Nanobody variants against the KH-like domain of GTPase Der

The starting design is a nanobody (VHH) that sits mainly against the strands of its target, the KH-like domain of GTPase Der from Sulfurimonas denitrificans.

Target sequence: QHIKTSELNVVLEKALRRHQLPSMRGQIIRIYYATQYETRPPKIAIVMNKPRGLHFTYRRYLTNKLREAFSFSGTPVLFKAKKRG

Starting design: QWQLVESGGGLVQAGGSLRLSCTASGFTIRGLLNAWYRQTAGNEREWVAFIISKDGKTYAKSVKGRFTISRDNAKNTVYLQMNSLKPEDTAVYYCATYGGEKRSLNDREYWGQGTPVTVSS

The two are predicted to dock like this:
Amino acid sequence: QHIKTSELNVVLEKALRRHQLPSMRGQIIRIYYATQYETRPPKIAIVMNKPRGLHFTYRRYLTNKLREAFSFSGTPVLFKAKKRG
Amino acid sequence: QWQLVESGGGLVQAGGSLRLSCTASGFTIRGLLNAWYRQTAGNEREWVAFIISKDGKTYAKSVKGRFTISRDNAKNTVYLQMNSLKPEDTAVYYCATYGGEKRSLNDREYWGQGTPVTVSS
Repeated sequence: QHIKTSELNVVLEKALRRHQLPSMRGQIIRIYYATQYETRPPKIAIVMNKPRGLHFTYRRYLTNKLREAFSFSGTPVLFKAKKRG
Repeated sequence: QWQLVESGGGLVQAGGSLRLSCTASGFTIRGLLNAWYRQTAGNEREWVAFIISKDGKTYAKSVKGRFTISRDNAKNTVYLQMNSLKPEDTAVYYCATYGGEKRSLNDREYWGQGTPVTVSS
């Protein structure tokens, strides 16, 4: 049950367009891409400029969008926000 | 032209150490997610570790404290230092690279051919 990186990022881009992350201390929060690195449970790395900007409410929003798109109903989805080096 | 090549695998006794290398050619690994996986016969590939940056490393529970992932951007190479090896670490180890620039939506997954590691008791 591995989501292709391209499909994952299509859903992510739509989710970001619909509900953008707010700026943090005047700085735009950018998500560069996401990829699923584990399957049981699904674990998704989110590569971004400010990982602390991936707050709890937004993680819930993304979880809901992923469950709608990929039928993860009832499955926990775990996010790891990591700064791009 | 885009390749990942693993090296450094071999036979080692339990308790020993090995350092695996994964060198990329045809593309730059800086800024990408680089991961190690392993696979035993008859099983699915198992994630081991990934690195995004010096402070962006994550490990599977089974290897945390024993394995260290690192990257040398100048050499375009990712390493996996494996210490305190156990027979259950016996597997073919694969490196993979994921991601792209900006919010790229392309399927940038590159895999190496694997390097076998055997840990004898």

Binding has not been measured; every structure and outcome here is a computed prediction. Numbering is sequential along each chain and follows no antibody scheme.

In the binder's CDR2, Phe50, Ile52, Ser53 and Thr58 meet a target patch around Ala45, Val47 and Lys82. Framework residues Tyr37 and Trp47 engage the target's own Tyr37, and binder Glu44 pairs with target Arg40. CDR1 reaches target Tyr33, while CDR3 reaches target Thr35 and Ser6. Each candidate makes one replacement in the best design so far, and only improvements are carried forward.

1. Binder Arg103, in CDR3, grazes target Glu13. How does p.Arg103Lys rate for predicted binding? Result: Neutral, most likely. Lysine keeps the positive charge but finds no lasting partner, which suggests that the arginine's glancing contact contributes little.

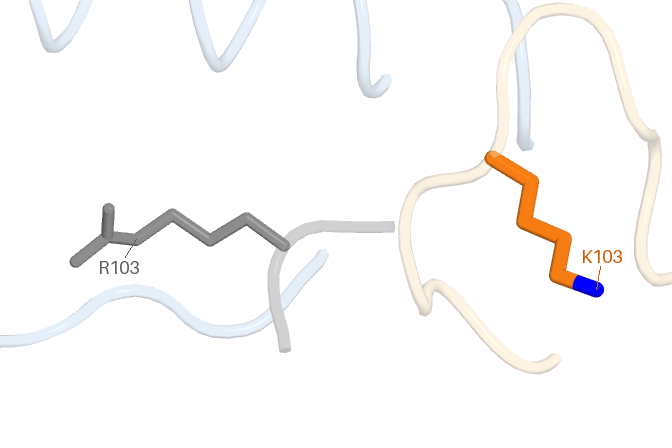
The site of p.Arg103Lys, with the old side chain gray and the new one orange; target residues, blue in other close-ups, are too distant to be drawn. In every panel, a dashed line is a polar contact in that particular model; the text goes by what most predictions agree on, which may be fewer bonds.

2. Binder Ile52, in CDR2, rests against target Val47 and Lys82. Is p.Ile52Leu expected to enhance or reduce affinity? Result: Expected to reduce it. The candidate cannot be placed reliably on the target. Since the two residues are isomers, the site probably cares about where the side chain branches.

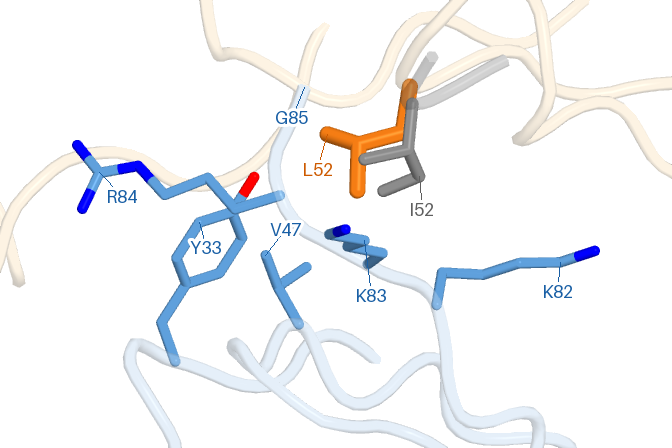
The p.Ile52Leu replacement beside target Tyr33, Val47 and Lys82 through Gly85.

3. Binder Lys102, in CDR3, only brushes target Tyr32 and Tyr33. Does p.Lys102Trp leave predicted binding better or worse than in the best design so far? Result: Neither; it looks about equal. Tryptophan lies against target Asn9, Leu12, Glu13, Leu16, Ile31, Tyr32 and Tyr33, with a backbone-to-backbone hydrogen bond to Tyr32. Binder Glu101 also gains a salt bridge to target Arg84. The contacts do not explain why so much added surface brings no advantage.

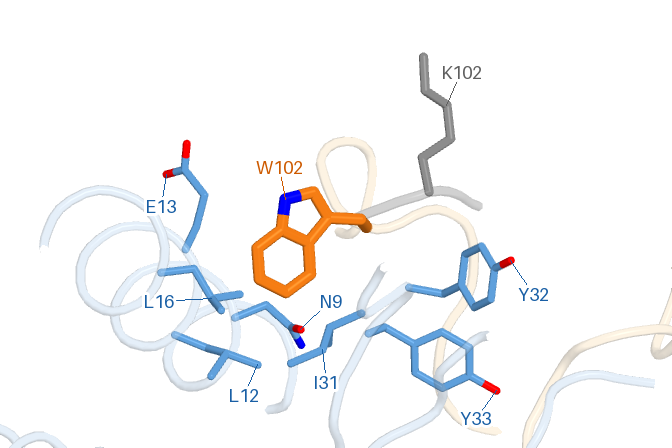
The p.Lys102Trp replacement among target Asn9, Leu12, Glu13, Leu16 and Ile31 through Tyr33.

4. The replacement p.Ile52Arg puts a charge where the binder's isoleucine meets target Val47 and Lys82. In the model, does it tighten or loosen the complex? Result: It loosens the complex greatly. No dependable arrangement emerges. A long, positive side chain plausibly suits neither the nonpolar valine nor the like-charged lysine.

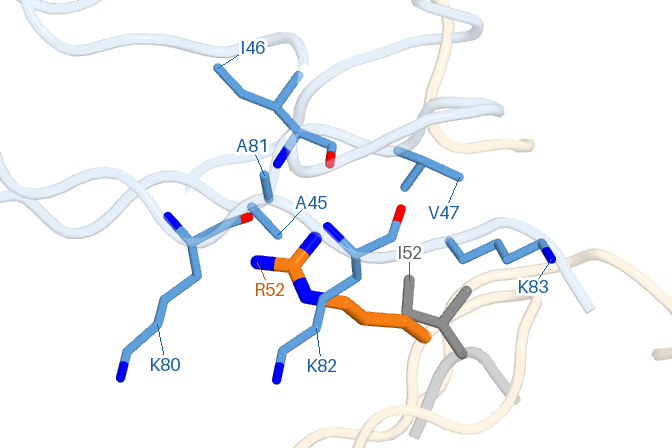
The p.Ile52Arg replacement with target Ala45 through Val47 and Lys80 through Lys83.

5. With p.Arg103Ser, the binder arginine that skims target Glu13 becomes small and uncharged. How does this rate for predicted binding? Result: Neutral, most likely. Serine makes no persistent target contact, so the positive charge here appears dispensable.

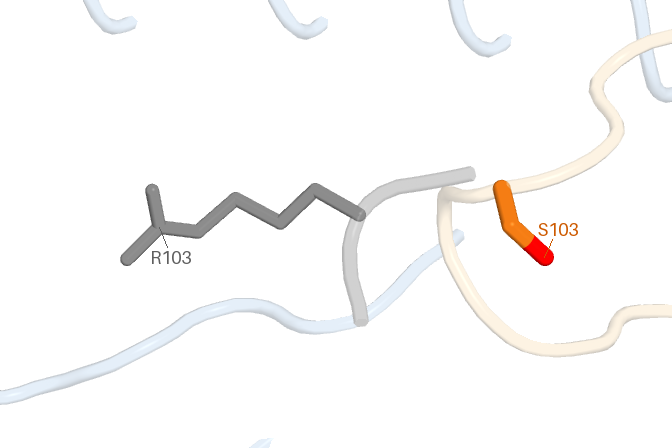
The site of p.Arg103Ser, with no target residue near enough to be drawn.

6. Binder Leu33, in CDR1, hydrogen-bonds through its backbone to target Tyr33. Is p.Leu33Tyr expected to enhance or reduce affinity? Result: Expected to reduce it. The candidate's placement is too uncertain to read contacts from. The ring's bulk or its polar hydroxyl could be responsible, and this candidate alone cannot separate them.

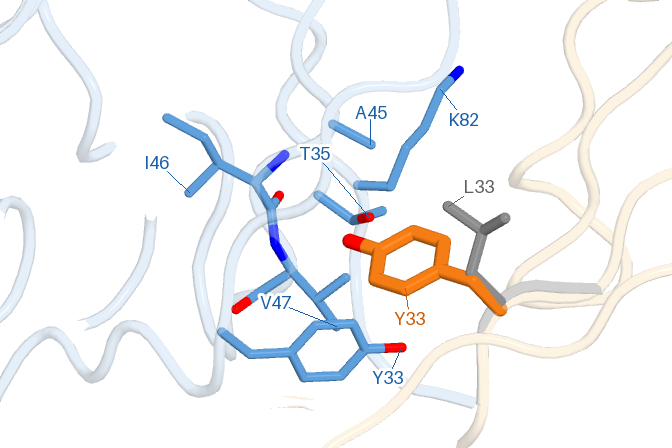
The p.Leu33Tyr replacement near target Tyr33, Thr35, Ala45, Val47 and Lys82.

7. Binder Gly99, in CDR3, lies just within reach of target Tyr33. Does p.Gly99Arg leave predicted binding better or worse? Result: Neither; it looks about the same. The arginine settles on no target residue and is probably accommodated in solvent.

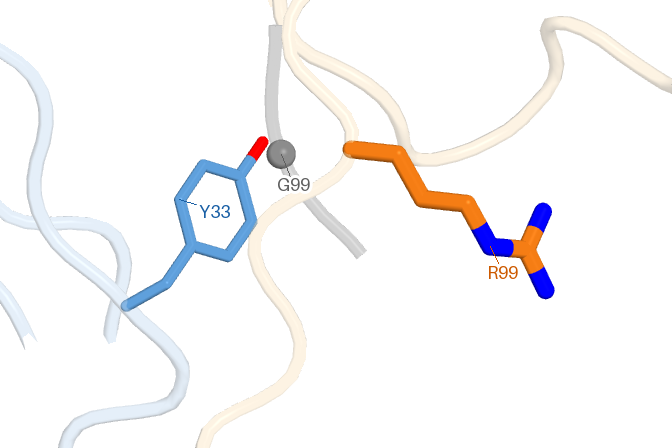
The p.Gly99Arg replacement with target Tyr33.

8. Binder Phe50, in CDR2, presses against target Tyr37, Ala45 and Lys82. In the model, does p.Phe50Val tighten or loosen the complex? Result: It loosens the complex greatly. The binder has no well-defined position on the target. Valine is hydrophobic, but probably much too short to fill the space that the ring occupies.

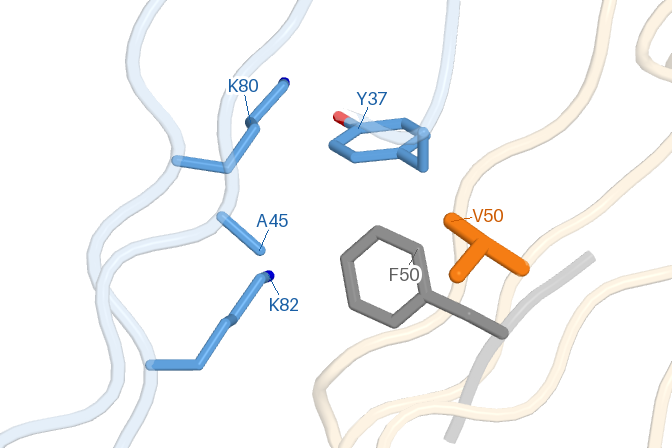
The p.Phe50Val replacement facing target Tyr37, Ala45, Lys80 and Lys82.

9. With p.Phe50Met, a flexible chain replaces the binder ring that meets target Tyr37, Ala45 and Lys82. How does this rate for predicted binding? Result: Harmful, most likely, though less so than valine. The placement is again uncertain. Methionine may supply some of the reach, but it lacks the ring's flat, rigid face.

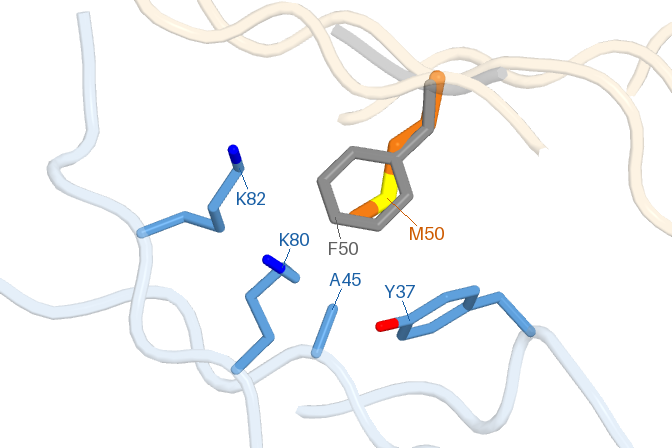
The p.Phe50Met replacement facing target Tyr37, Ala45, Lys80 and Lys82.

10. The replacement p.Arg103Gly removes the binder side chain that grazes target Glu13. Is it expected to enhance or reduce affinity? Result: Expected to enhance it, and this becomes the best design so far. Gly103 still hardly meets Glu13, but binder Leu33 now leans on target Thr35, and binder Glu101 forms a salt bridge with target Arg84. Because lysine and serine are neutral here, the likely cause is glycine's backbone freedom, which may let CDR3 settle differently.

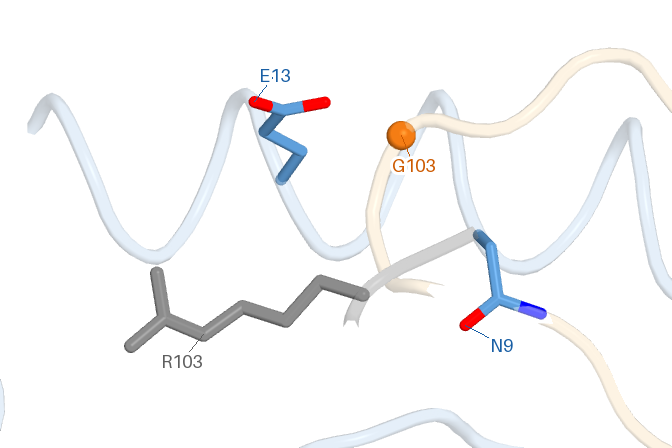
The p.Arg103Gly replacement near target Asn9 and Glu13.

11. Binder Leu32, in CDR1, has marginal contact with target Tyr33. Does p.Leu32Ile leave predicted binding better or worse than in the design carrying Gly103? Result: Neither; it looks about equal. The contact stays marginal. Binder Leu105 and Asp107 gain packing against target Asn9 and Ser6, respectively, while binder Glu101 loses its salt bridge to target Arg84 and binder Glu109 its hydrogen bond to target His2. These shifts may cancel.

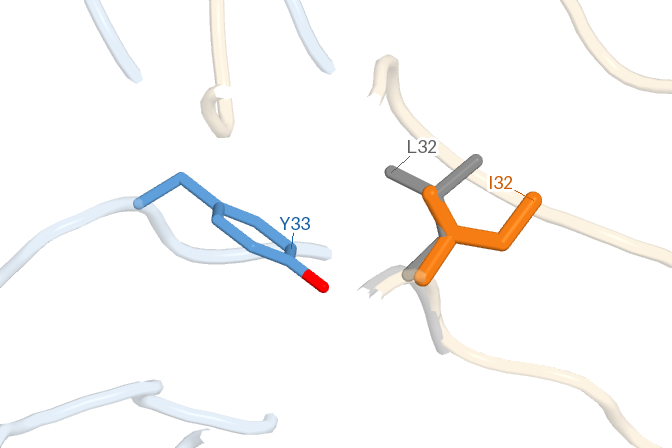
The p.Leu32Ile replacement with target Tyr33.

12. Binder Ser53, in CDR2, hydrogen-bonds to the backbone of target Lys83. In the model, does p.Ser53Ala tighten or loosen the complex? Result: It loosens the complex. Alanine merely skims target Lys83 and Gly85, and binder Leu33 loses its packing against target Thr35. Only a hydroxyl is removed, so its bond probably helps seat the loop.

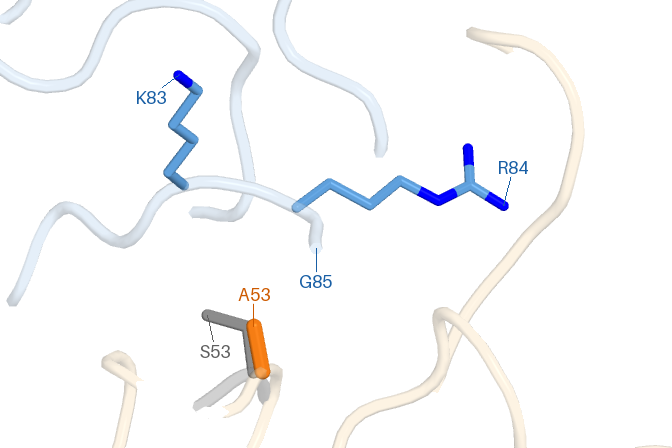
The p.Ser53Ala replacement beside target Lys83, Arg84 and Gly85.

13. The backbone of binder Gly31, in CDR1, hydrogen-bonds to target Tyr33. How does p.Gly31Ala rate for predicted binding? Result: Neutral, most likely. Alanine rests on target Arg84 instead. Binder Leu33 gains packing against target Tyr33, while binder Glu109 loses its hydrogen bond to target His2, apparently an even trade.

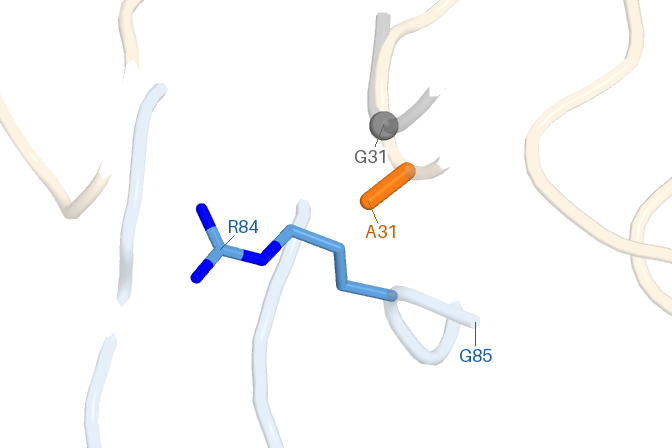
The p.Gly31Ala replacement beside target Arg84 and Gly85.

14. With p.Leu32Asp, the binder leucine that brushes target Tyr33 becomes acidic. Is this expected to enhance or reduce affinity? Result: Expected to do neither. Aspartate also stays at the margin, although binder Tyr98 gains a backbone hydrogen bond to target Tyr33 and binder Asp107 settles against target Ser6. Tolerance of both isoleucine and aspartate suggests that side chain 32 does little at the interface.

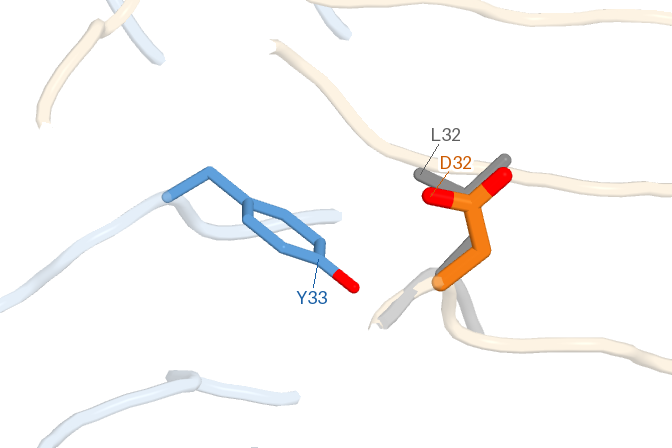
The p.Leu32Asp replacement with target Tyr33.

15. Binder Phe50 spans target Tyr37, Ala45 and Lys82. Does p.Phe50Leu leave predicted binding better or worse than in the best design so far? Result: Worse. Leucine retains only the packing against target Tyr37. Together with valine and methionine, this suggests that hydrophobicity is insufficient without the breadth of the ring.

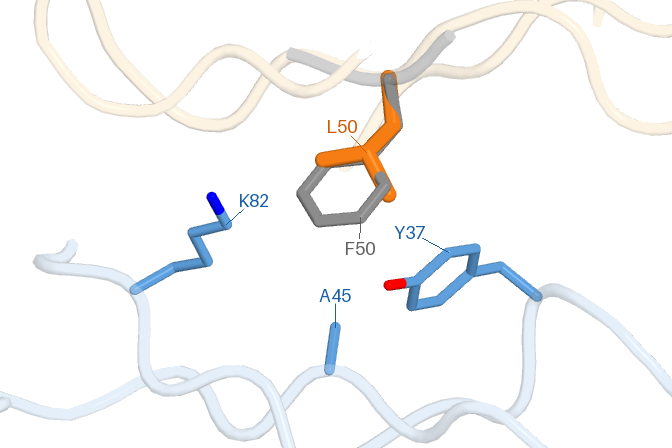
The p.Phe50Leu replacement facing target Tyr37, Ala45 and Lys82.

16. Binder Tyr98, in CDR3, lies against target Thr35. In the model, does p.Tyr98Asn tighten or loosen the complex? Result: Neither; the modelled complex holds about as well. Asparagine still reaches Thr35, and binder Lys57 gains a backbone hydrogen bond to target Lys82. The ring appears unnecessary in this setting, but with no improvement, Tyr98 stays.

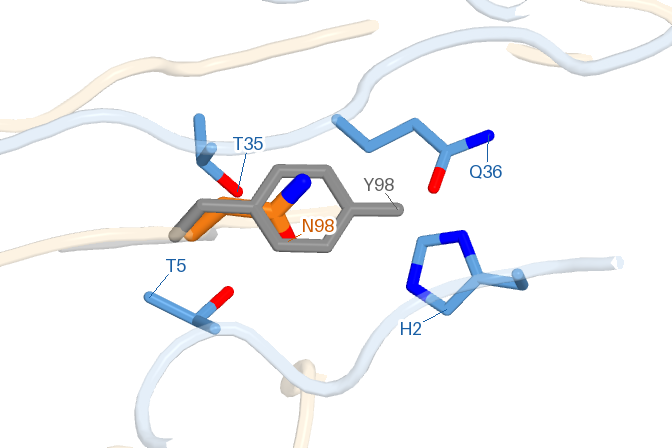
The p.Tyr98Asn replacement among target His2, Thr5, Thr35 and Gln36.

17. Binder Leu33 touches target Thr35 and bonds through its backbone to target Tyr33. How does p.Leu33Phe rate for predicted binding? Result: Beneficial, most likely, and it is carried forward with Gly103. The ring covers target Thr35, Tyr37 and Ala45, although binder positions 31 and 33 lose their backbone bonds to target Tyr33. Binder Lys57 gains a backbone hydrogen bond to target Lys82, binder Glu101 meets target Arg84, and binder Asp107 bonds to the backbone of target Ser6. Phenylalanine probably fills this largely nonpolar patch better. That points to the hydroxyl as tyrosine's problem, although tyrosine was tried before Gly103 was present.

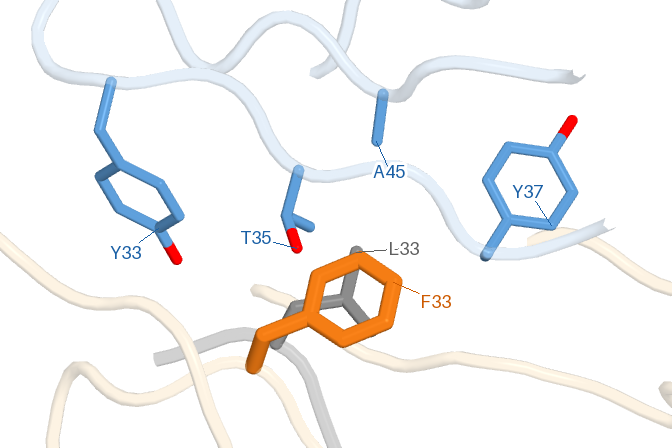
The p.Leu33Phe replacement with target Tyr33, Thr35, Tyr37 and Ala45.

18. Binder Thr58, in CDR2, rests on target Lys80 and hydrogen-bonds to target Lys82. Is p.Thr58Asp expected to enhance or reduce affinity? Result: Expected to enhance it, and it joins the best design so far. Aspartate lies against both lysines and forms salt bridges with them. The gain probably comes from matching a positive patch with a negative side chain of about threonine's size.

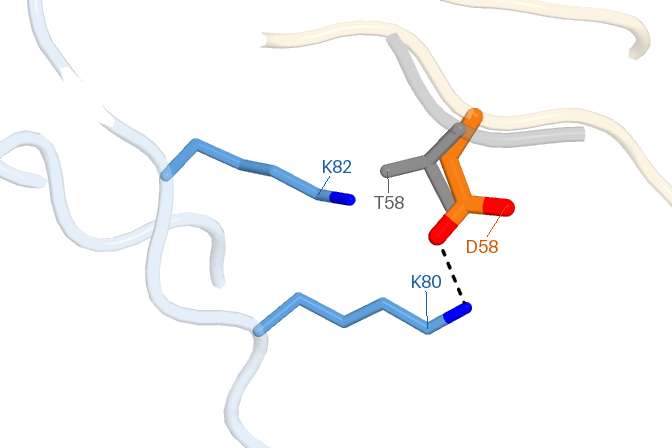
The p.Thr58Asp replacement with target Lys80 and Lys82.

19. Binder Asp107, in CDR3, sits against target Ser6. Does p.Asp107Gly leave predicted binding better or worse than in the best design so far? Result: Better, and it is kept. Glycine scarcely reaches Ser6, but binder Tyr98 gains packing against target His2 and a backbone hydrogen bond to target Thr5. Binder Lys102 also forms a salt bridge with target Glu13. Added flexibility, or removal of the acidic side chain, may let the loop fit the target's helix more closely.

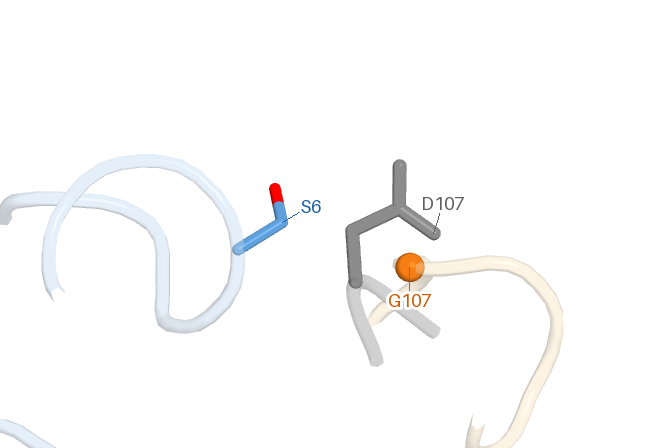
The p.Asp107Gly replacement beside target Ser6.

The best design overall is candidate 19, carrying p.Leu33Phe + p.Thr58Asp + p.Arg103Gly + p.Asp107Gly. It ranks far above the starting design, and its interface is predicted with confidence.

Final sequence: QWQLVESGGGLVQAGGSLRLSCTASGFTIRGLFNAWYRQTAGNEREWVAFIISKDGKDYAKSVKGRFTISRDNAKNTVYLQMNSLKPEDTAVYYCATYGGEKGSLNGREYWGQGTPVTVSS

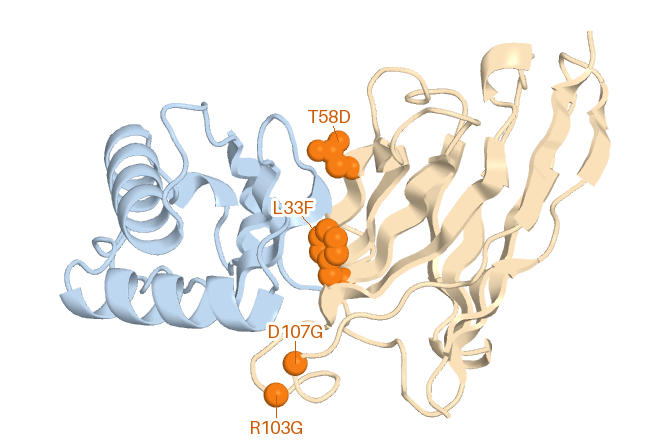
The whole final complex, with the target pale blue, the binder pale orange and the side chains that differ from the start as orange spheres.

Against this target, the predictions favor a closely fitted hydrophobic center. Binder Phe33, Phe50 and Ile52 together cover target Thr35, Tyr37, Ala45, Val47 and Lys82. Beside them, the predictions favor a small hydroxyl side chain at binder position 53 for the backbone of target Lys83, and an acidic one at 58 for target Lys80 and Lys82. The binder's framework contacts through Tyr37, Glu44 and Trp47 persist, although no candidate tests them.

In CDR3, glycine is favored at 103 and 107, apparently because it helps neighboring residues engage. In the final model, binder Glu101 pairs with target Arg84, binder Lys102 pairs with target Glu13, and binder Tyr98 and Glu109 meet target His2 and Thr5. The replacements tried at binder positions 31, 32, 98, 99 and 102 make little predicted difference, even when they add contacts.

The predictions argue against swapping the binder's ring at 50 for a smaller nonaromatic side chain, using leucine or arginine at 52, placing tyrosine at 33, or removing the hydroxyl at 53.